# A nanobody against a Salinibacter PqqD family chaperone

The surface this nanobody covers combines several strands, a loop carrying acidic side chains and parts of neighbouring helices. It belongs to a PqqD family peptide modification chaperone from Salinibacter.

Target sequence: MDQIPKDTPLIAASSAISTDLEGEAVILDTDASEYYGLNEVGTRIWTLLEEPRTFEELVSALLEEYDVDRDQCEEDVSKLLRQMMEKDLLNVRPNAPKSDK

Starting nanobody: QVQLVESGGGSVQPGESLRLSCQASGRTSGIVEMAWYRQAPGKQRELVARILLDGSTDYGDSAWGRFTISRDNTRNTVYLQMTSLNVEDTAVYYCNGIVVPRGDVFESEHYWGRGTQVTVSS

In silico complex, binder last:
Amino acid sequence: MDQIPKDTPLIAASSAISTDLEGEAVILDTDASEYYGLNEVGTRIWTLLEEPRTFEELVSALLEEYDVDRDQCEEDVSKLLRQMMEKDLLNVRPNAPKSDK
Amino acid sequence: QVQLVESGGGSVQPGESLRLSCQASGRTSGIVEMAWYRQAPGKQRELVARILLDGSTDYGDSAWGRFTISRDNTRNTVYLQMTSLNVEDTAVYYCNGIVVPRGDVFESEHYWGRGTQVTVSS
């Protein structure tokens, strides 16, 4: 599996439309009539990616919100981000502004 | 499992209208899109119209301006109102439904009806 860019912010592609289906996000590629479903954690990651986020920022946010081990969280986030990138659902934002939280 | 059953096909003369219906049954709660496709003899299956979960619609080039897709309030039935039919509209019309199963990541399922024949001839 290709490595994700850990030092470069990622953002949800503007061409990907998402909506809520009973509390979980559904992502739509209208050109191919392809839909992708997300579970609760995947929905949270997708929501965080409405703004540019680095890998570490995503992991740190999830560790604060969920009771999970860091190593496991990193593996899960990496897997989901690779799936999103393989589907062209993410863009790389080298010049994205830093989070102001 | 979702089952899709089309109805309303038949033979008509050019200039006339038909209304197709597609009724979904089974586990319909995850349906995010319903669509009509058609396939004429010797041609590839092509999109006619689709209606998304939010009610927005999209039309293939051959249908624009003449056909209308709609959905009833239950979201279990979609219609294709076809007007100003011509010989080139002769095809088998297929209902398509897309389901995103609850809890699955990056999975969707496509369901097809058996199709309904529309024949336009003088």

All structures and binding outcomes here come from computer prediction, not from laboratory tests. Residues are numbered sequentially along each chain, without an antibody numbering scheme. Each candidate carries edits to the binder and is compared with the parent sequence, meaning the best design so far. The starting nanobody has no reliably predicted position on the target.

## The CDR loops and the target's strands

Say we put tyrosine in place of Ser108 in CDR3. Gain, loss, or no real change in binding?

Prediction: Loss. Neither version settles convincingly on the target, so contacts cannot explain the difference. The starting sequence remains the parent.

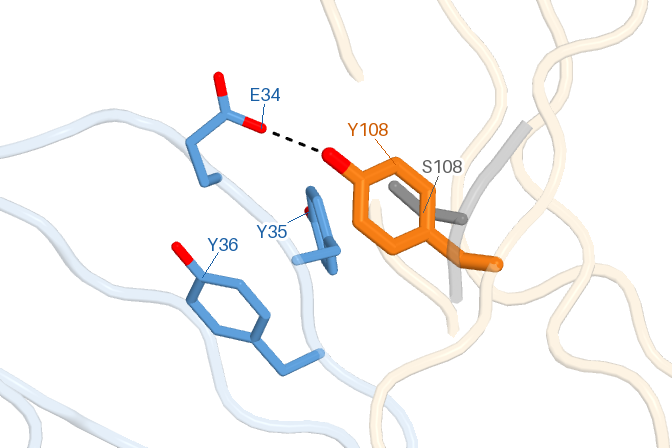
Tyrosine in place of Ser108 near target Glu34, Tyr35 and Tyr36, with the old side chain gray, the new one orange and target residues blue. Each close-up shows one of several predicted models, with close polar atoms joined by dashes; the text follows the consensus of the predictions, so the two can differ.

What happens to binding with arginine in place of Leu52 in CDR2 and tryptophan in place of Phe106 in CDR3?

Prediction: Improvement. A credible binding arrangement appears, in which Arg52 grazes target Leu28 and Tyr35 while Trp106 brushes target Tyr35, Tyr36 and Gly37. These contacts are light, and neither edit can take the credit alone. Both are carried forward into the parent sequence.

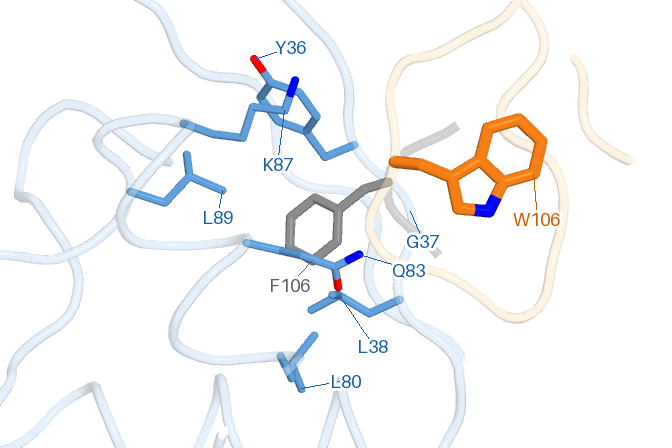
Tryptophan in place of Phe106, with target Tyr36, Gly37, Leu38, Leu80, Gln83, Lys87 and Leu89.

True or false: glycine in place of Val32 in CDR1, with glutamine in place of Arg102 in CDR3, would outperform the parent sequence?

Prediction: False, it would underperform badly. In the parent, Val32 rests against target Val26 and Tyr35, and Arg102 forms a salt bridge with target Glu22. The candidate gives up both a nonpolar side chain and a positive charge, and its placement becomes uncertain. Either loss could be responsible.

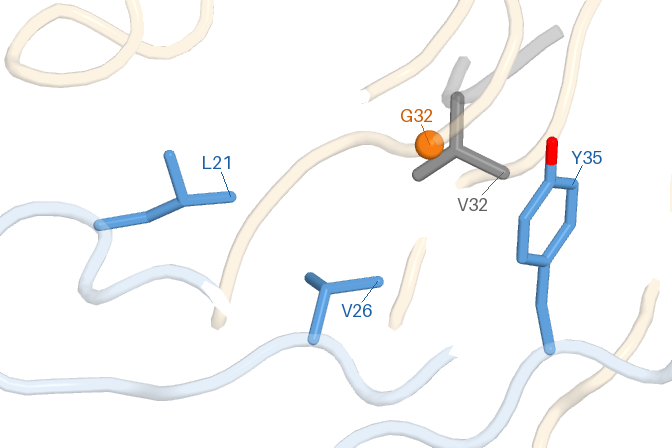
Glycine in place of Val32, with target Leu21, Val26 and Tyr35.

Is complex formation favoured or disfavoured by phenylalanine in place of Asp104 in CDR3?

Prediction: Strongly disfavoured. Asp104 only skims target Asn39, yet with the aromatic ring there the model finds no dependable arrangement. So faint a contact does not explain so large a drop, and this parent keeps its aspartate.

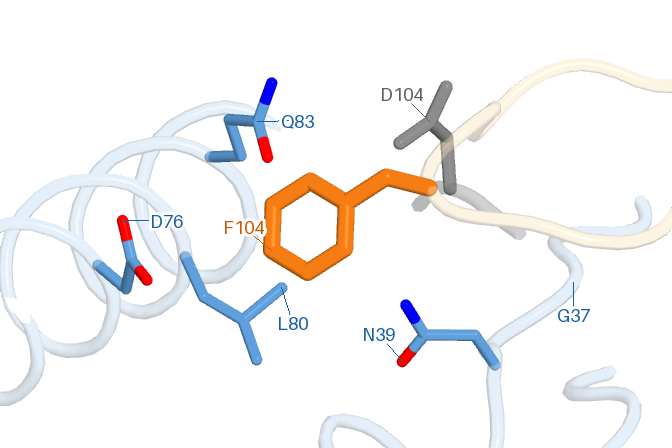
Phenylalanine in place of Asp104, with target Gly37, Asn39, Asp76, Leu80 and Gln83.

## Around target Tyr35 and Leu21

Suppose the binder carries tryptophan in place of Arg52. Gain, loss, or no real change?

Prediction: Loss. Arg52 lies lightly against target Leu28 and Tyr35, whereas the tryptophan candidate cannot be placed with confidence. A long, flexible side chain may fit this spot more easily than a broad, rigid ring.

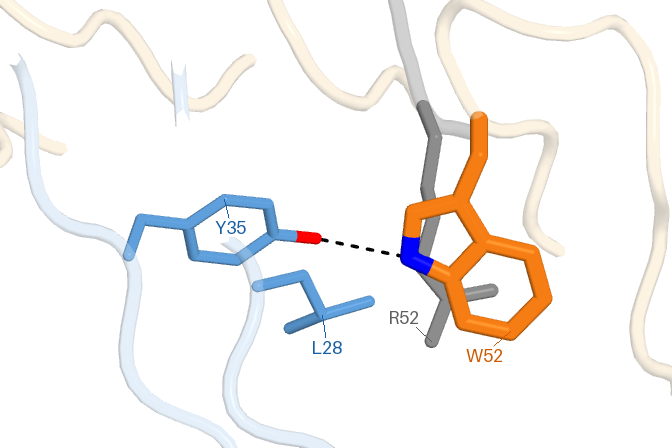
Tryptophan in place of Arg52, with target Leu28 and Tyr35.

What verdict describes the effect on binding of isoleucine in place of Val32?

Prediction: Decline. Valine sits against target Val26 and Tyr35, and adding just one carbon leaves the complex poorly defined. Taken with the glycine candidate, this suggests a snug site suited to valine's size, although only isoleucine is tested alone.

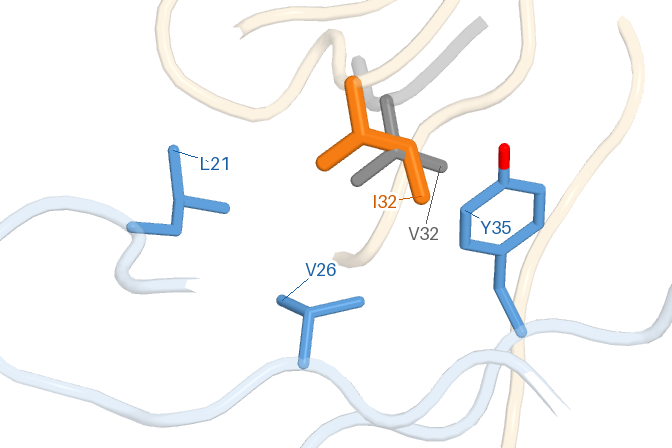
Isoleucine in place of Val32, with target Leu21, Val26 and Tyr35.

True or false: glycine in place of Ile98, with aspartate in place of Glu107, both in CDR3, would beat the parent sequence?

Prediction: False, it would underperform. In the parent, Ile98 leans on target Tyr35 and Glu107 pairs with the charge of target Lys87. Glycine removes the packing surface and aspartate shortens the acid's reach. The candidate has no settled position, and the two effects cannot be separated.

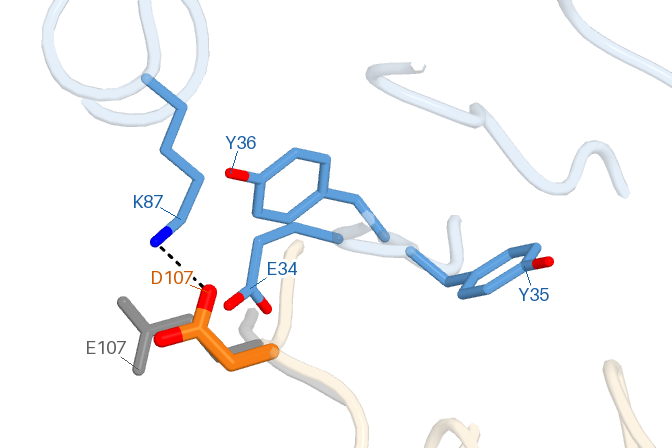
Aspartate in place of Glu107, with target Glu34, Tyr35, Tyr36 and Lys87.

Does asparagine in place of Leu53 in CDR2 favour or disfavour the complex?

Prediction: Disfavoured. Leu53 meets target Leu21 in the parent, a pairing of two oily side chains. A polar amide is probably a poorer partner for that leucine, and the candidate no longer docks reliably.

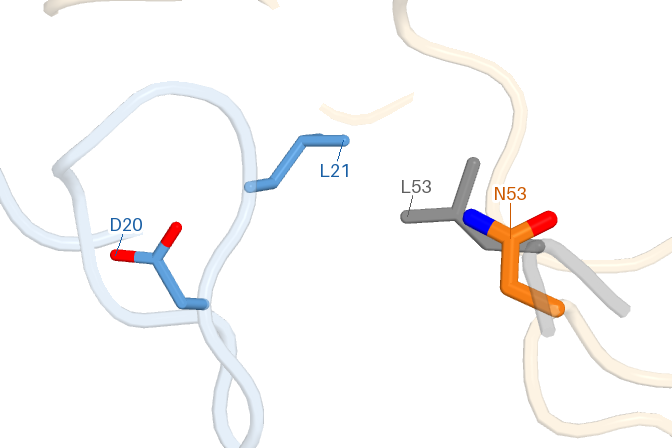
Asparagine in place of Leu53, with target Asp20 and Leu21.

## The acidic loop and the helix face

Say we introduce arginine in place of Gly30 in CDR1. Gain, loss, or no real change in binding?

Prediction: Gain, and a large one. Glycine hardly reaches target Leu21. Arginine lies along that leucine, hydrogen bonds to its backbone and forms salt bridges with target Glu22 and Glu24. Its chemistry seems well matched here, with a hydrocarbon stem for the leucine and a positive tip for the acids.

Nearby, binder Ser29 gains a hydrogen bond to target Glu22, and binder Arg102 gains one to that residue's backbone, although Leu53 leaves target Leu21. This candidate becomes the parent sequence.

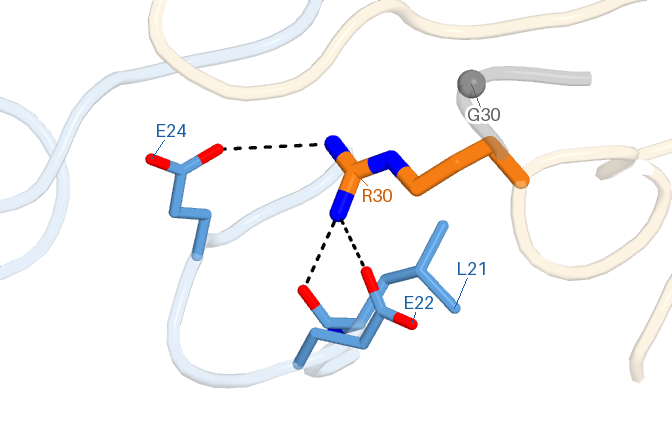
Arginine in place of Gly30, with target Leu21, Glu22 and Glu24.

How does binding respond to tryptophan in place of Arg30 together with valine in place of Trp106?

Prediction: Decline. Trp30 makes no lasting contact, and the hydrogen bonds from binder Ser29 and Arg102 to target Glu22 disappear. In the current parent, Trp106 nestles among target Tyr36, Leu38, Leu80, Gln83, Met84, Lys87 and Leu89 and hydrogen bonds to Gln83. Valine keeps only the backbone hydrogen bond to target Gly37.

Binder Val100 and Val105 now meet target Tyr36, and binder Gly103 bonds to the backbone of target Asn39, but these additions apparently cannot offset the losses at the two edited sites.

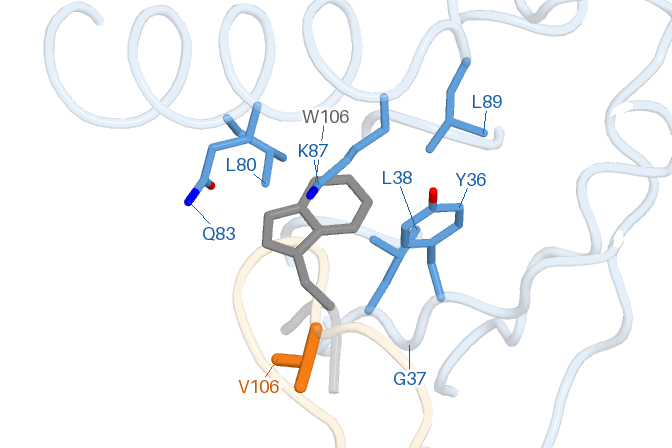
Valine in place of Trp106, with target Tyr36, Gly37, Leu38, Leu80, Gln83, Lys87 and Leu89.

True or false: methionine in place of Arg30, with tyrosine in place of Ile98, would outperform the parent sequence?

Prediction: False, it would fall far behind. No trustworthy arrangement remains. Methionine is long and flexible but lacks the charge that arginine offers target Glu22 and Glu24, while tyrosine may crowd the spot where Ile98 meets target Tyr35. Either edit could contribute.

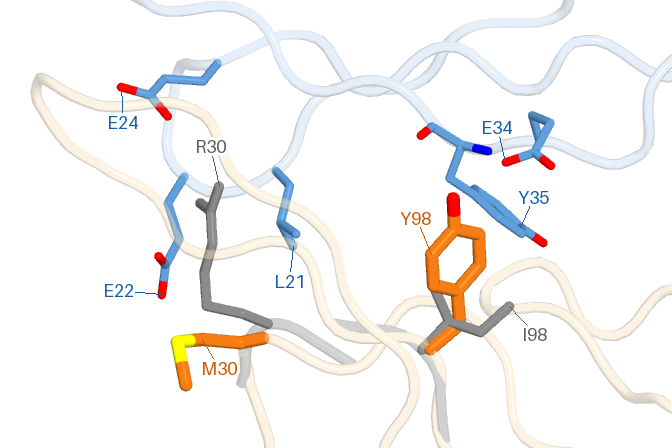
Methionine in place of Arg30 and tyrosine in place of Ile98, laid onto the earlier design's pose, with target Leu21, Glu22, Glu24, Glu34 and Tyr35.

Is complex formation favoured or disfavoured by aspartate in place of Arg102 plus phenylalanine in place of Val105 in CDR3?

Prediction: Heavily disfavoured. Arg102 holds target Glu22 through a salt bridge and a hydrogen bond to its backbone, and lies against Glu24. Aspartate merely grazes Glu24 and brings negative charge to an acidic loop. Where Val105 just brushes target Gly37, Phe105 packs among target Tyr36, Leu38, Leu80, Gln83, Lys87 and Leu89.

Other CDR3 contacts shift too. Backbone bonds form to target Asn39 and Tyr35, but Trp106 loses target Tyr36 and Val100 loses target Val26. In CDR1, Arg30 loses its bond to the target Leu21 backbone. Charge repulsion and competition between the two binder rings are both plausible causes.

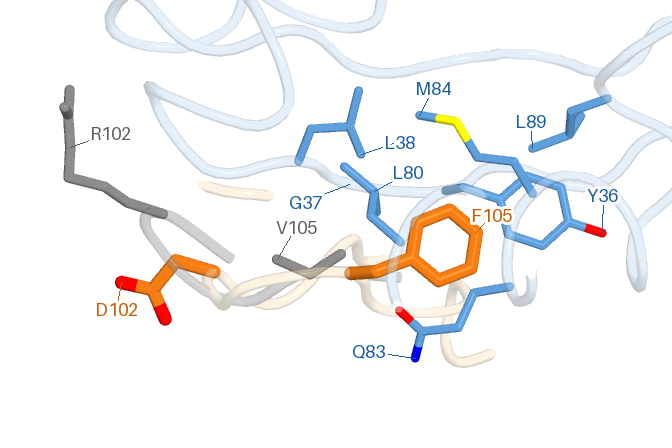
Phenylalanine in place of Val105 and aspartate in place of Arg102, with target Tyr36, Gly37, Leu38, Leu80, Gln83, Met84 and Leu89.

Suppose we use lysine in place of Glu33 in CDR1 and lysine in place of Arg102. Gain, loss, or no real change?

Prediction: Loss. Binder Lys33 still rests on target Tyr35 but lacks glutamate's hydrogen bond to it. Lys102 keeps the bond to the target Glu22 backbone while losing the salt bridge and the packing on Glu24. Binder Arg52 and Val105 gain packing on target Tyr35 and Leu38, respectively. Positive charge alone may not suffice at position 102, though the edit at 33 clouds that inference.

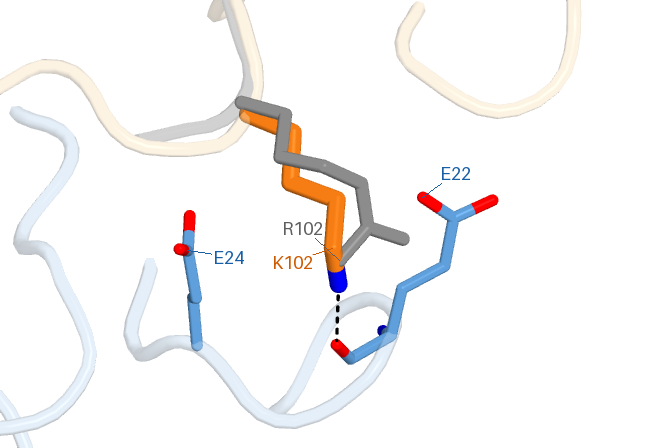
Lysine in place of Arg102, with target Glu22 and Glu24.

## The rim and centre of the interface

Which verdict sums up binding with lysine in place of Arg50 in CDR2?

Prediction: Decline. Arginine scarcely touches target Ser33, whereas lysine forms a hydrogen bond with it. The contacts do not account for this outcome, a reminder that an added hydrogen bond need not improve a design.

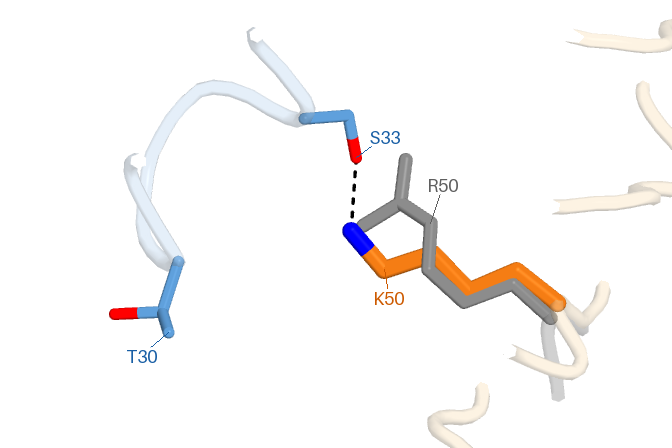
Lysine in place of Arg50, with target Thr30 and Ser33.

True or false: proline in place of Ser29 in CDR1 would outdo the parent sequence?

Prediction: False, it would do much worse. Serine's hydrogen bond to target Glu22 vanishes, and proline makes no stable contact. Neighbouring Arg30 also loses its salt bridge to Glu22 and its bond to the target Leu21 backbone. Proline cannot donate a hydrogen bond and restricts backbone shape, so it probably misaligns the arginine as well.

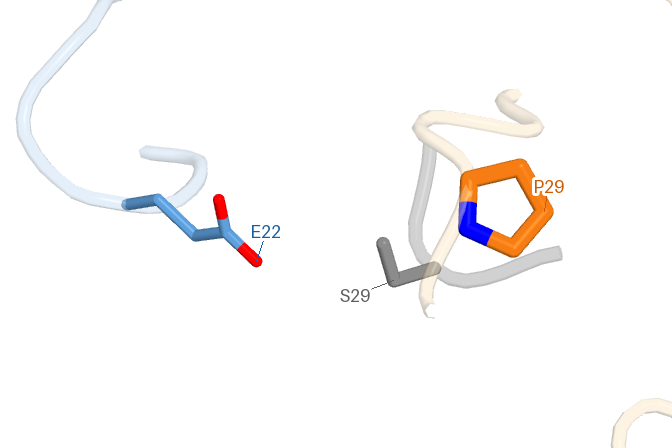
Proline in place of Ser29, with target Glu22.

Is the complex favoured or disfavoured by lysine in place of Val100 in CDR3?

Prediction: Strongly disfavoured. Valine packs against target Val26. Lysine also reaches target Tyr35 and Tyr36, while binder Trp106 loses touch with target Met84. Despite the wider contact, placing a charge on this largely nonpolar surface without an acidic partner is likely to be costly.

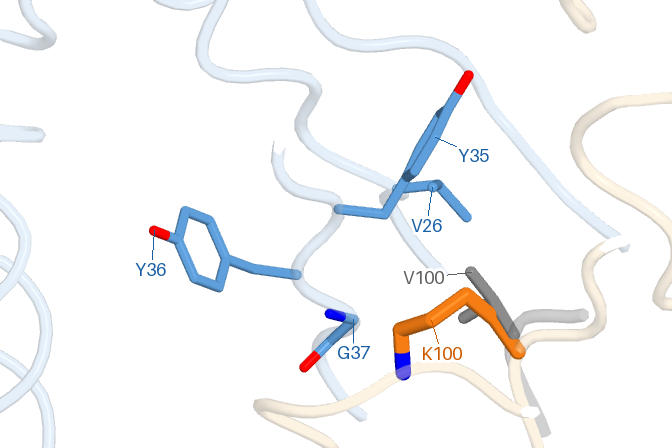
Lysine in place of Val100, with target Val26, Tyr35, Tyr36 and Gly37.

Say the binder has asparagine in place of Glu33. Gain, loss, or no real change?

Prediction: Loss. Both side chains pack against target Tyr35 and hydrogen bond to it, so the contacts leave the result unexplained. Glutamate's length or negative charge may matter, since neither asparagine nor the earlier lysine matches it in both respects.

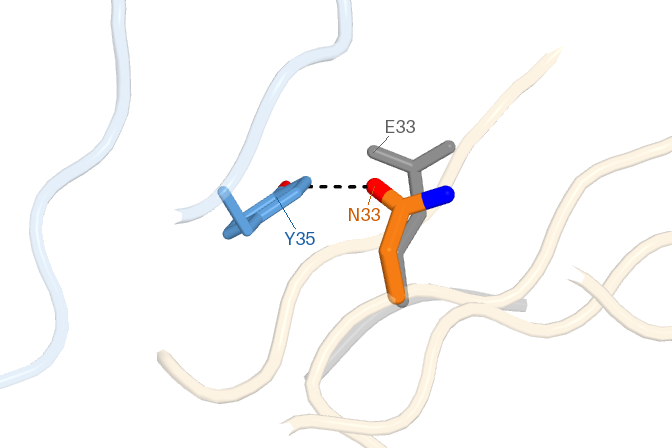
Asparagine in place of Glu33, with target Tyr35.

What follows for binding from glycine in place of Arg30 with aspartate in place of Glu107?

Prediction: Decline, and a steep one. Glycine retains only a glancing contact with target Leu21, giving up the hydrogen bond and the salt bridges to target Glu22 and Glu24. Neither acid at position 107 holds a steady contact in this setting. Removing arginine is the likelier cause, given the large predicted gain when it is added alone.

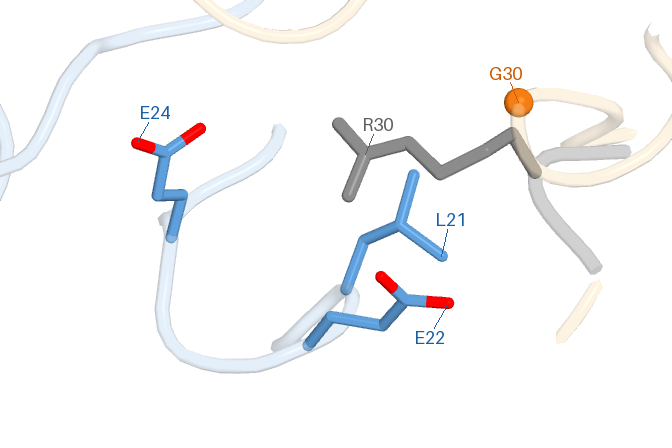
Glycine in place of Arg30, with target Leu21, Glu22 and Glu24.

True or false: phenylalanine in place of Asp104, made in the parent sequence that carries Arg30, would outperform that parent?

Prediction: True, it would outperform it. Aspartate only skims target Gly37, Leu38 and Asn39. Phenylalanine packs against target Leu38, Asn39, Gly42 and Leu80, covering a mostly nonpolar patch, although binder Trp106 loses contact with target Met84. The edit is carried forward.

The same edit fares badly in the earlier parent, which differs only in having Gly30. Arg30 may steady the binder enough for the ring to use this patch, so an edit's value can depend on the rest of the interface.

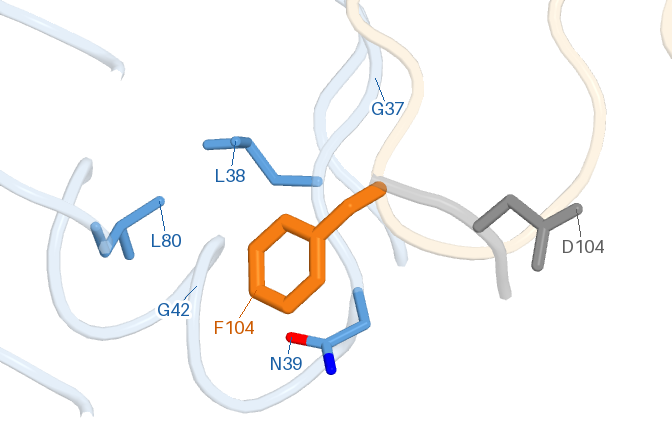
Phenylalanine in place of Asp104, with target Gly37, Leu38, Asn39, Gly42 and Leu80.

## The whole interface

That last candidate is the overall best, carrying Arg30, Arg52, Phe104 and Trp106. Its interface is modelled with confidence, and it is predicted to bind far better than the starting nanobody.

Final sequence: QVQLVESGGGSVQPGESLRLSCQASGRTSRIVEMAWYRQAPGKQRELVARIRLDGSTDYGDSAWGRFTISRDNTRNTVYLQMTSLNVEDTAVYYCNGIVVPRGFVWESEHYWGRGTQVTVSS

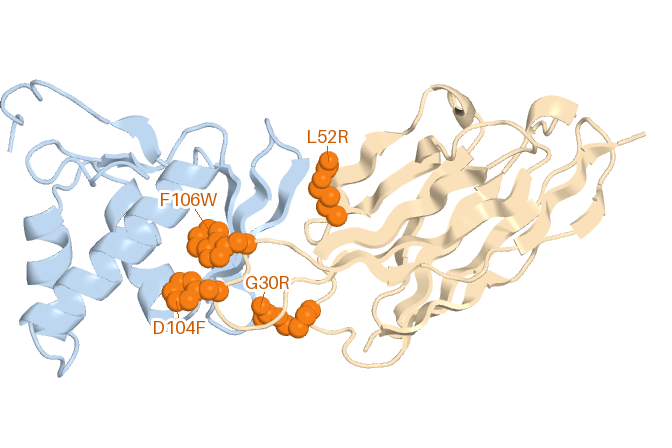
The whole final complex, with the target pale blue, the binder pale orange and side chains that differ from the start as orange spheres.

At the target's acidic loop, the predictions favour arginine at binder positions 30 and 102, both pairing with target Glu22 and Glu24. Arg30 has the clearest support, and serine at 29 appears to help position it.

Over target Val26 and Tyr35, they favour compact nonpolar side chains, namely binder Val32, Ile98 and Val100. Binder Glu33 adds a hydrogen bond to Tyr35, and Arg52 rests on target Leu28.

Toward the helices, they favour aromatic rings. Binder Trp106 lies among target Tyr36, Leu38, Leu80, Gln83 and Lys87, and Phe104 helps once Arg30 is present. Between them, binder Val105 forms a backbone hydrogen bond with target Gly37.

The predictions argue against proline at binder position 29, lysine at 100 and extra bulk at 32 or 52. Candidates that replace either loop-facing arginine also fare worse, though always with a second edit. Above all, the predictions favour side chains matched to the target in charge and shape over ones that simply touch more of it.